The target is a TatD family hydrolase from bacteria, and the sequence shown may be only one domain of it. The binder, a nanobody, covers a surface built from two helices and the loops beside them. It is a mixed surface: greasy side chains lie between charged ones, and the loops offer exposed backbone. Everything below about structure or binding was computed, and nothing was measured at the bench.

Target sequence: MERVLELADEYEQLYATIGWHPTEAGTYTDEVEAYLLEKLKHPKVVALGEIGLDYHWMTAPKEVQELVFRRQIQLSKDLNLPFVVHTRDALEDTYEIIK

Starting nanobody: QVQLQESGGGLVQAGGSLRLSCAVSGSGFHIANADWYRQAPGKQRELVASLYPLDYTNYADSVKGRFTITRDNAKNTVYLQMNSLKPEDTAVYYCHALLIPKEDPGDSYPYWGQGTQVTVSS

Predicted complex (target, then binder):
């Protein structure tokens, strides 16, 4: 995360997306969310992403992935940032959460 | 260096209670999620309880309603409260945790504790 922001600071034409991927949902603590919220305020961050659901790898239970996805959608709304969706084998649940 | 240290095991009579602790030594990491496993003599190690972020928990059927996994972020510690203990709960209990750096979180690192013995007498 820090390396991407360092590059965006160094090069005028580079911008970043920052997010917590659904394959990492099992590590999305309140502490991680606070860190993410801070980094999303960086002026070169243009979107929250990639976020969503991945039922193919299922590295965390579906319920945890859905909680994390909803939490990051809320961050997007709070910061008035677009978000970039990752979905794999989870299209219907992804649609129901986004709609 | 970072280590997980279990404590709280011991000998207890059937029907009794114990609380196991799993503490992260050192600084610079927090617990992202944690599991308790147990292994009885001659048996395969089995998952007992899991604590995921945002307070999502899961339990093996054999311990549901009797065991509770919790965390204390200020102490960087995970607990397993074991109530209504039975002789079949006798095992070495292992803590397993994914640790995340407090600075620049992105990768997680798996660690195992050395185990703590729980013995339940009839």
């Amino acid at each position: 995360m820090e390396r991407v922001l360092e590059l965006a600071d160094e090069y005028e034409q580079l911008y970043a997306t920052i997010g917590w991927h659904p394959t990492e949902a099992g590590t999305y603590t309140d502490e991680v969310e606070a860190y993410l919220l801070e980094k999303l305020k960086h002026p070169k961050v243009v979107a929250l992403g990639e976020i969503g659901l991945d039922y193919h790898w299922m590295t965390a239970p579906k319920e945890v992935q859905e909680l994390v996805f909803r939490r990051q959608i809320q961050l997007s709304k709070d910061l008035n940032l677009p978000f970039v969706v990752h979905t794999r084998d989870a299209l219907e649940d992804t649609y129901e959460i986004i709609k | 260096q970072v280590q997980l240290q279990e404590s709280g095991g011991g000998l207890v009579q059937a029907g009794g209670s114990l609380r196991l602790s799993c503490a992260v030594s050192g600084s610079g990491f927090h617990i992202a999620n944690a599991d308790w496993y147990r292994q009885a003599p001659g048996k395969q190690r089995e998952l007992v309880a899991s604590l995921y972020p945002l307070d999502y928990t899961n339990y093996a059927d054999s311990v549901k309603g009797r065991f509770t996994i919790t965390r204390d972020n200020a102490k960087n510690t995970v607990y397993l409260q074991m109530n209504s203990l039975k002789p079949e709960d006798t095992a070495v209990y292992y803590c397993h945790a994914l640790l995340i750096p407090k600075e620049d979180p992105g990768d997680s690192y798996p660690y195992w504790g050395q185990g703590t013995q729980v013995t339940v007498s009839s």

Residues are numbered sequentially along each chain, not by an antibody scheme. On the target, one helix contributes E31, V32 and Y35, and the other E63, V64, L67, V68 and R71. The loops contribute E2, G26, T27, Y28, T29 and P61.

In the starting model, the binder's CDR2 did much of the packing. Y52 and Y56 lay on P61 and V64, P53 sat on the loop from G26 to T29, and L54 reached L67, V68 and R71. From CDR1, H30 and N33 hydrogen-bonded to the target and A32 packed on T27. From CDR3, I100, D104 and P105 covered T27, V32, Y35 and E2. Each trial below was compared with the template, the best design so far.

## Trial 1: Y56F/D104V/G106I

Three replacements were made together. In CDR2, Y56 packed on P61, E63 and V64. In CDR3, D104 hydrogen-bonded to Y35 and to the backbone of E2, although its negative charge sat close to that of E2, and G106 only brushed W20. Checked in silico, Y56F/D104V/G106I looked like a binder downgrade, and the template stayed as it was. F56 kept its neighbors and I106 gained M1, W20 and Y35, but V104 made only slight contact with Y35. Valine cannot replace aspartate's hydrogen bonds, which may have mattered, though the trial could not separate the three.

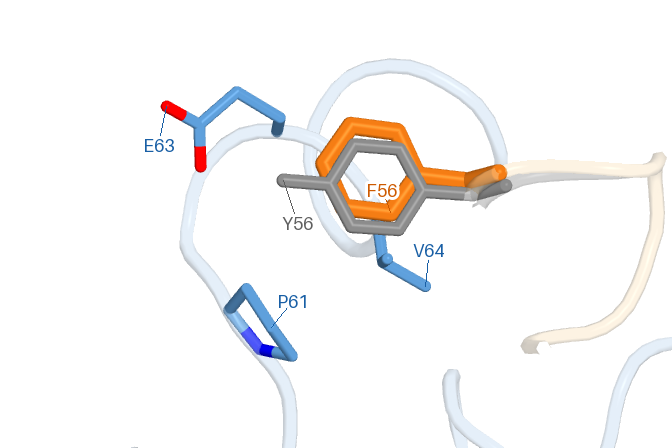
Y56F, with the old side chain in gray, the new one in orange and target residues P61, E63 and V64 in blue. Each close-up shows one of several predicted models, with close polar atoms joined by dashes; the description keeps to bonds found in a majority of the models.

## Trial 2: L54W

L54, in CDR2, packed on L67, V68 and R71 of the target's second helix. L54W was predicted to yield a binder that gripped the target less firmly than the template, which was kept. W54 held all three contacts and added Y28. Elsewhere, the modelled hydrogen bonds from H30 to T29, N73 to E31 and D104 to the backbone of E2 disappeared. The likely reason is size: the bulkier tryptophan may have gained local contact at its neighbors' expense.

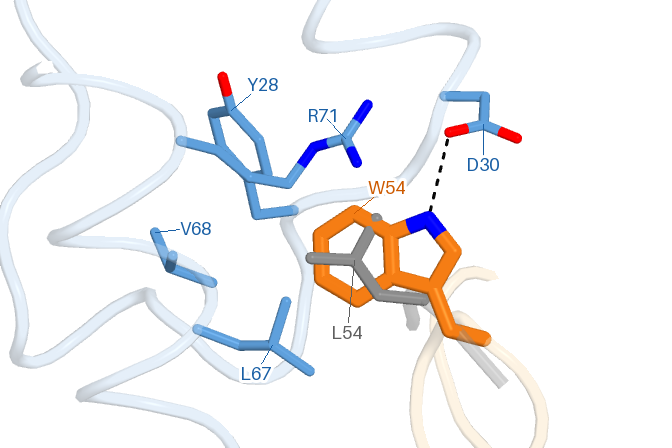
L54W beside target residues Y28, D30, L67, V68 and R71.

## Trial 3: P53F

P53, in CDR2, lay against the target loop G26, T27, Y28 and T29. The predicted affinity of the P53F variant, set against the template, came out far behind, and proline was retained. The model did not settle on a reliable placement for this variant, so no new contacts can be read from it. Phenylalanine is much larger than proline, and there may have been no room for it against this loop.

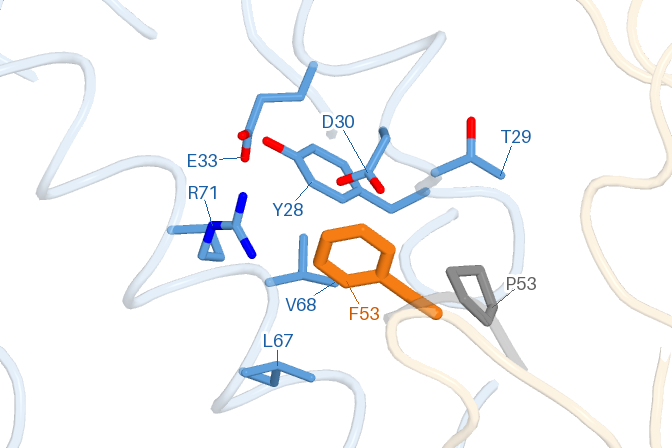
P53F beside target residues Y28, T29, D30, E33, L67, V68 and R71.

## Trial 4: A32G/I100L/P105R

A32, in CDR1, packed on T27. In CDR3, I100 packed on T27 and V32, and P105 on Y35. A32G/I100L/P105R on the binder: predicted binding well down against the template, which carried on unchanged. Again the modelled pose was too uncertain to interpret. Glycine removes alanine's small nonpolar contact, and arginine brings a charge to a spot where proline met an aromatic ring, but this trial alone could not assign the loss.

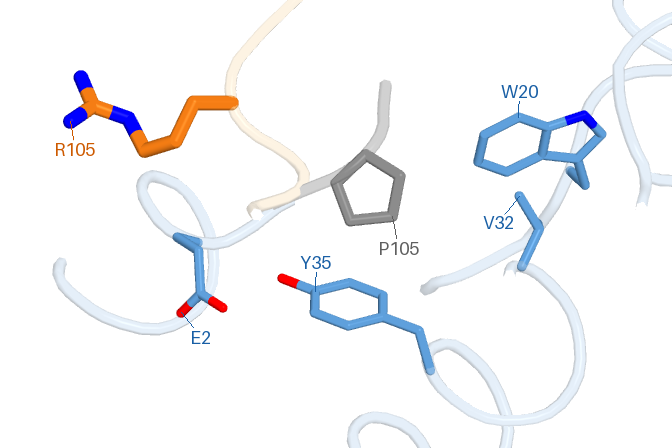
P105R, laid onto the earlier design's pose, near target residues E2, W20, V32 and Y35.

## Trial 5: I100L

This trial took one of those replacements alone. I100 packed on T27 and V32. Checked in silico, I100L looked like a binder upgrade, and L100 entered the template. The contacts do not explain why: L100 kept T27 but lost V32, and the hydrogen bond from framework residue N73 to E31 also went. Leucine and isoleucine are equally greasy and differ only in shape, so a better fit is possible but unproven.

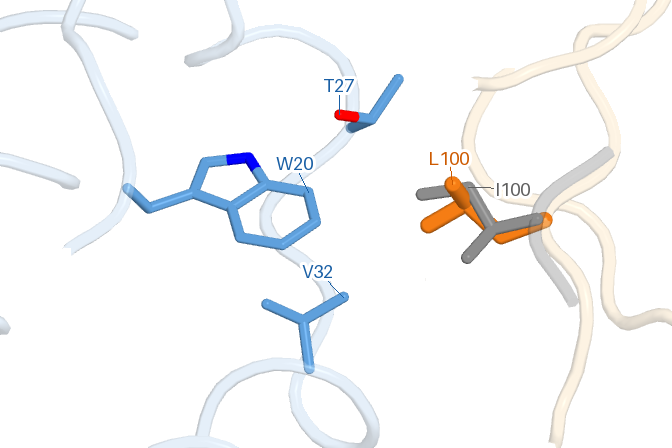
I100L beside target residues W20, T27 and V32.

## Trial 6: P105R

P105 still packed on Y35. P105R was predicted to yield a binder that gripped the target less firmly than the template, so proline stayed. R105 made only marginal contact with Y35, and D104 lost its hydrogen bond to the same residue. A charged side chain probably gained little beside this aromatic ring. This variant also differed from the one in trial 4 only by lacking A32G, which suggests that the glycine did much of the damage there.

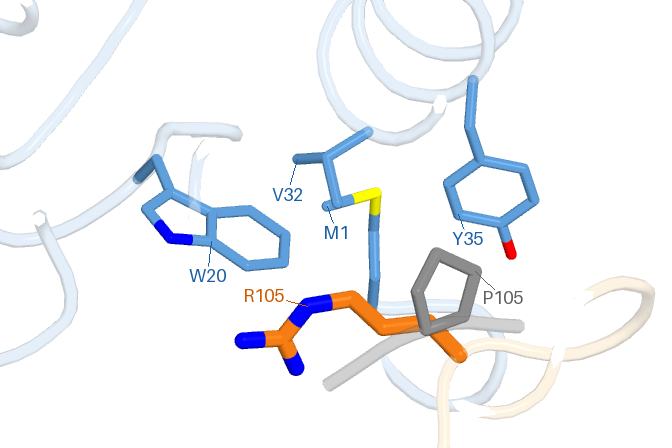
P105R beside target residues M1, W20, V32 and Y35.

## Trial 7: H30V/P105L/G106Q

H30, in CDR1, hydrogen-bonded to T29 and packed on T29 and E31. P105 packed on Y35, and G106 barely met W20. The predicted affinity of the H30V/P105L/G106Q variant, set against the template, came out ahead, and all three replacements were carried forward. V30 kept only E31, while L105 spread over E31, V32 and Y35. Q106 packed on W20 and hydrogen-bonded to the backbone of M1. Broader nonpolar contact from L105 may have helped, but the three changes arrived together and the credit cannot be divided here.

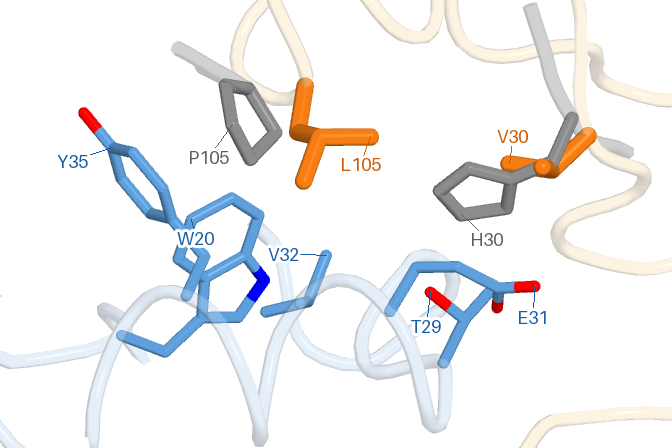
P105L and H30V beside target residues W20, T29, E31, V32 and Y35.

## Trial 8: N33V/Y52N/P53D

N33, in CDR1, hydrogen-bonded to the backbone of G26. Y52 packed on P61 and V64, and P53 on G26, T27 and Y28. N33V/Y52N/P53D on the binder: predicted binding far down against the template, which was left alone. No trustworthy pose emerged. Valine's side chain cannot hydrogen-bond, and asparagine lacks tyrosine's ring, so several contacts were probably lost at once, in shares this trial could not reveal.

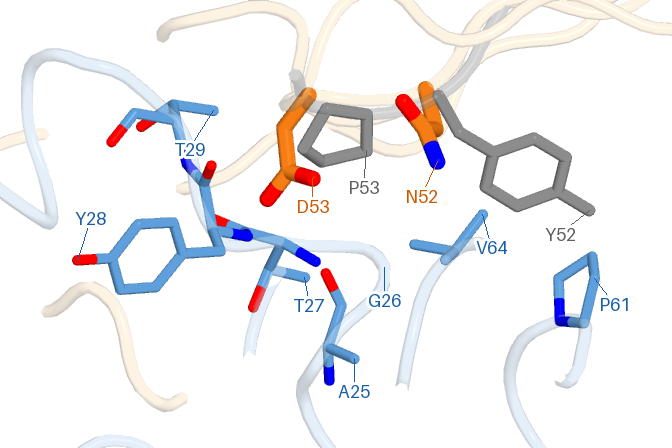
P53D and Y52N, laid onto the earlier design's pose, near target residues A25, G26, T27, Y28, T29, P61 and V64.

## Trial 9: Q106R

Q106, in CDR3, hydrogen-bonded to the backbone of M1 and packed on W20. Checked in silico, Q106R looked like a binder upgrade, and R106 joined the template. It kept W20, formed a salt bridge with E2 and hydrogen-bonded to the backbone of G19. The likely reason is charge: a positive side chain now met the target's negative E2.

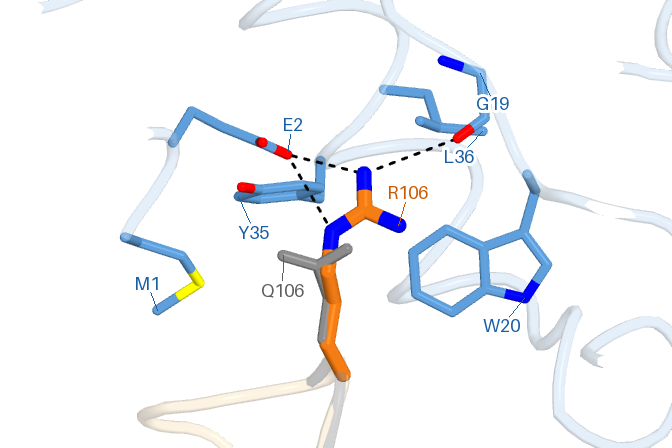
Q106R beside target residues M1, E2, G19, W20, Y35 and L36.

## Trial 10: V30H

V30 packed on E31, and this replacement restored the original histidine. V30H was predicted to yield a binder that gripped the target less firmly than the template, so valine stayed. H30 also packed on E31, and P53 regained T29, but the salt bridge between R106 and E2 was gone. That loss may account for the result, though why a change at position 30 should cause it is unclear.

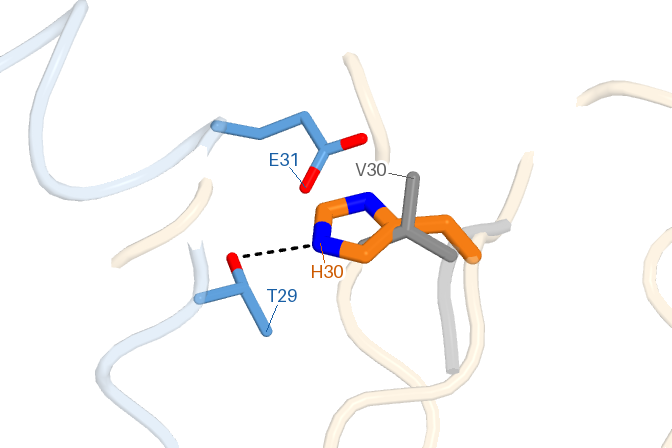
V30H beside target residues T29 and E31.

## Trial 11: V30H/P53Y/R106Y

V30 packed on E31, P53 on G26, T27 and Y28, and R106 held E2, G19 and W20. The predicted affinity of the V30H/P53Y/R106Y variant, set against the template, came out far behind, and nothing was adopted. Y53 made many new contacts, including hydrogen bonds to E33 and R71, but L54 lost L67 and V68. Y106 packed only on M1, and having no positive charge it could not keep the salt bridge to E2. V30H was already unfavorable alone; the shares of the other two remain unknown.

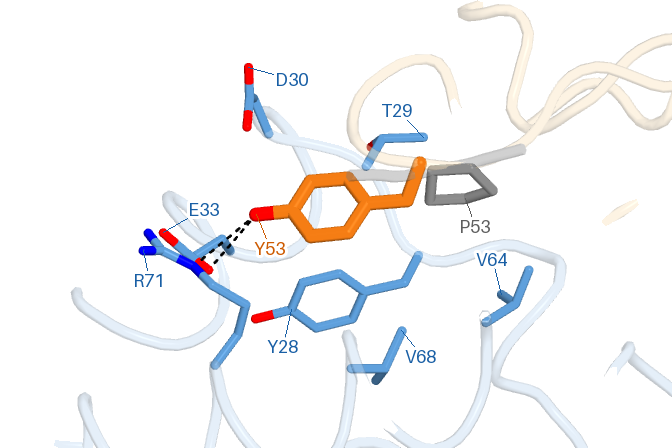
P53Y beside target residues Y28, T29, D30, E33, V64, V68 and R71.

## Trial 12: Y52V

Y52, in CDR2, packed on P61 and V64. Y52V on the binder: predicted binding far down against the template, where tyrosine remained. The model gave no dependable pose. Valine is nonpolar but much smaller and has no ring, so it probably could not cover the same surface.

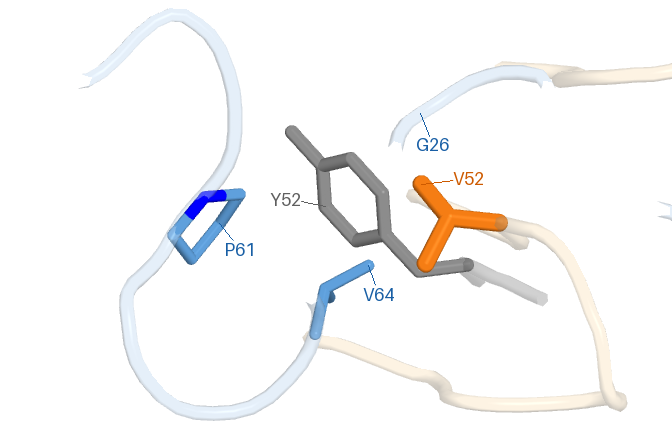
Y52V beside target residues G26, P61 and V64.

## Trial 13: V30S

V30 packed on E31. Checked in silico, V30S looked like a binder downgrade, and the template kept its valine. S30 hydrogen-bonded to E31 in place of the packing. Here a polar contact seems to have been worth less than valine's nonpolar one.

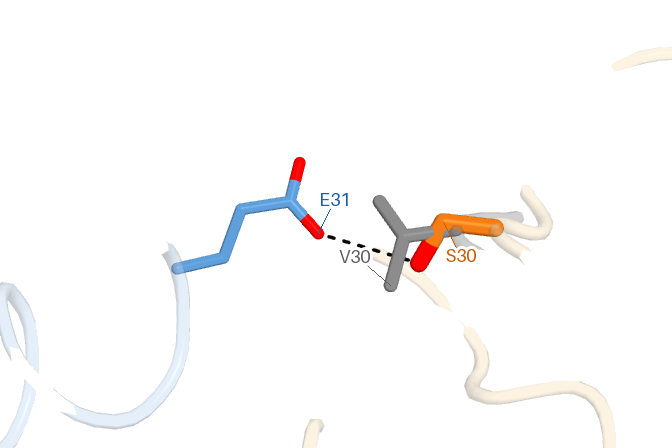
V30S beside target residue E31.

## Trial 14: Y56F

Y56, by now packed on E63, V64 and L67, was tested alone. Y56F was predicted to yield a binder that gripped the target less firmly than the template, which kept tyrosine. F56 touched the same three residues, so its own contacts do not explain the drop. The only listed loss was the salt bridge from R106 to E2. Phenylalanine lacks just the hydroxyl, which appears to matter in some way the contacts do not show.

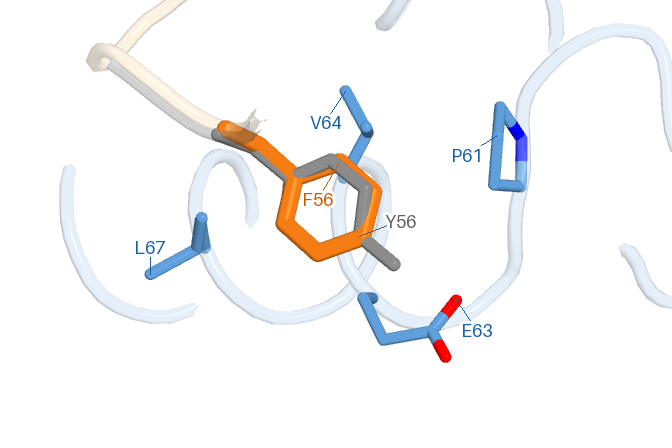
Y56F beside target residues P61, E63, V64 and L67.

## Trial 15: D104L

In this template D104 made only slight contact with M1. The predicted affinity of the D104L variant, set against the template, came out far behind, and aspartate stayed. L104 found no lasting partner on the target, L100 lost T27, and R106 lost both E2 and G19. Exchanging a charged residue for a greasy one may have disturbed the rest of CDR3.

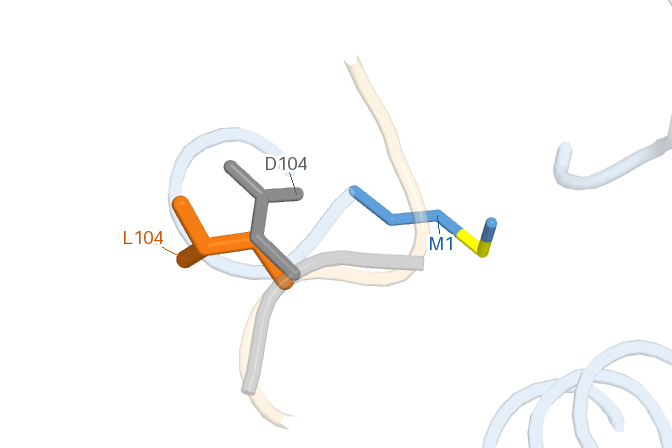
D104L beside target residue M1.

## Trial 16: L105F

L105 packed on E31, V32 and Y35. L105F on the binder: predicted binding far down against the template, so leucine stayed. F105 met the same three residues, but R106 lost E2, G19 and W20. The larger ring may have pushed its neighbor out of place.

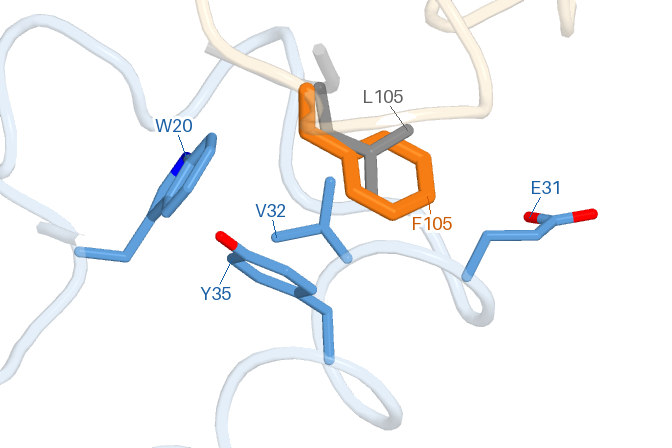
L105F beside target residues W20, E31, V32 and Y35.

The best design overall was therefore the template from trial 9, carrying H30V, I100L, P105L and G106R relative to the start. It was predicted to bind far better than the starting nanobody.

Final nanobody: QVQLQESGGGLVQAGGSLRLSCAVSGSGFVIANADWYRQAPGKQRELVASLYPLDYTNYADSVKGRFTITRDNAKNTVYLQMNSLKPEDTAVYYCHALLLPKEDLRDSYPYWGQGTQVTVSS

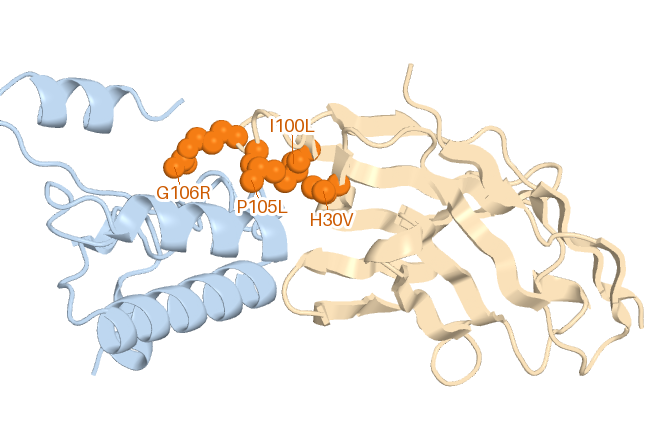
The whole final complex, with the target in pale blue, the binder in pale orange and the side chains that differ from the start as orange spheres.

## What this target wants from a binder

The predictions favor a CDR2 that stays close to its original form. Position 52 wants tyrosine's broad ring over P61 and V64, and position 56 wants tyrosine rather than phenylalanine. Position 53 favors compact proline, since phenylalanine fared far worse alone and tyrosine and aspartate did so in combinations. Position 54 favors leucine over tryptophan against L67, V68 and R71.

In CDR1, position 30 favors a small nonpolar side chain against E31, as both histidine and serine ranked below valine. Alanine at 32 and asparagine at 33 look worth keeping, though neither was changed alone.

In CDR3, leucine suits position 100. At 105 the predictions favor a mid-sized greasy residue over E31, V32 and Y35: leucine arrived in a favorable combination, while arginine and phenylalanine each lost ground alone. Position 106 wants a positive charge for E2, with enough length to reach G19 and W20. Aspartate at 104 is best left alone, even though its direct contacts are slight.

The main things to avoid are extra bulk at 53, 54 and 105, and any change that costs R106 its salt bridge. New local contacts were a poor guide by themselves: several variants gained or kept them and were still predicted to bind less well.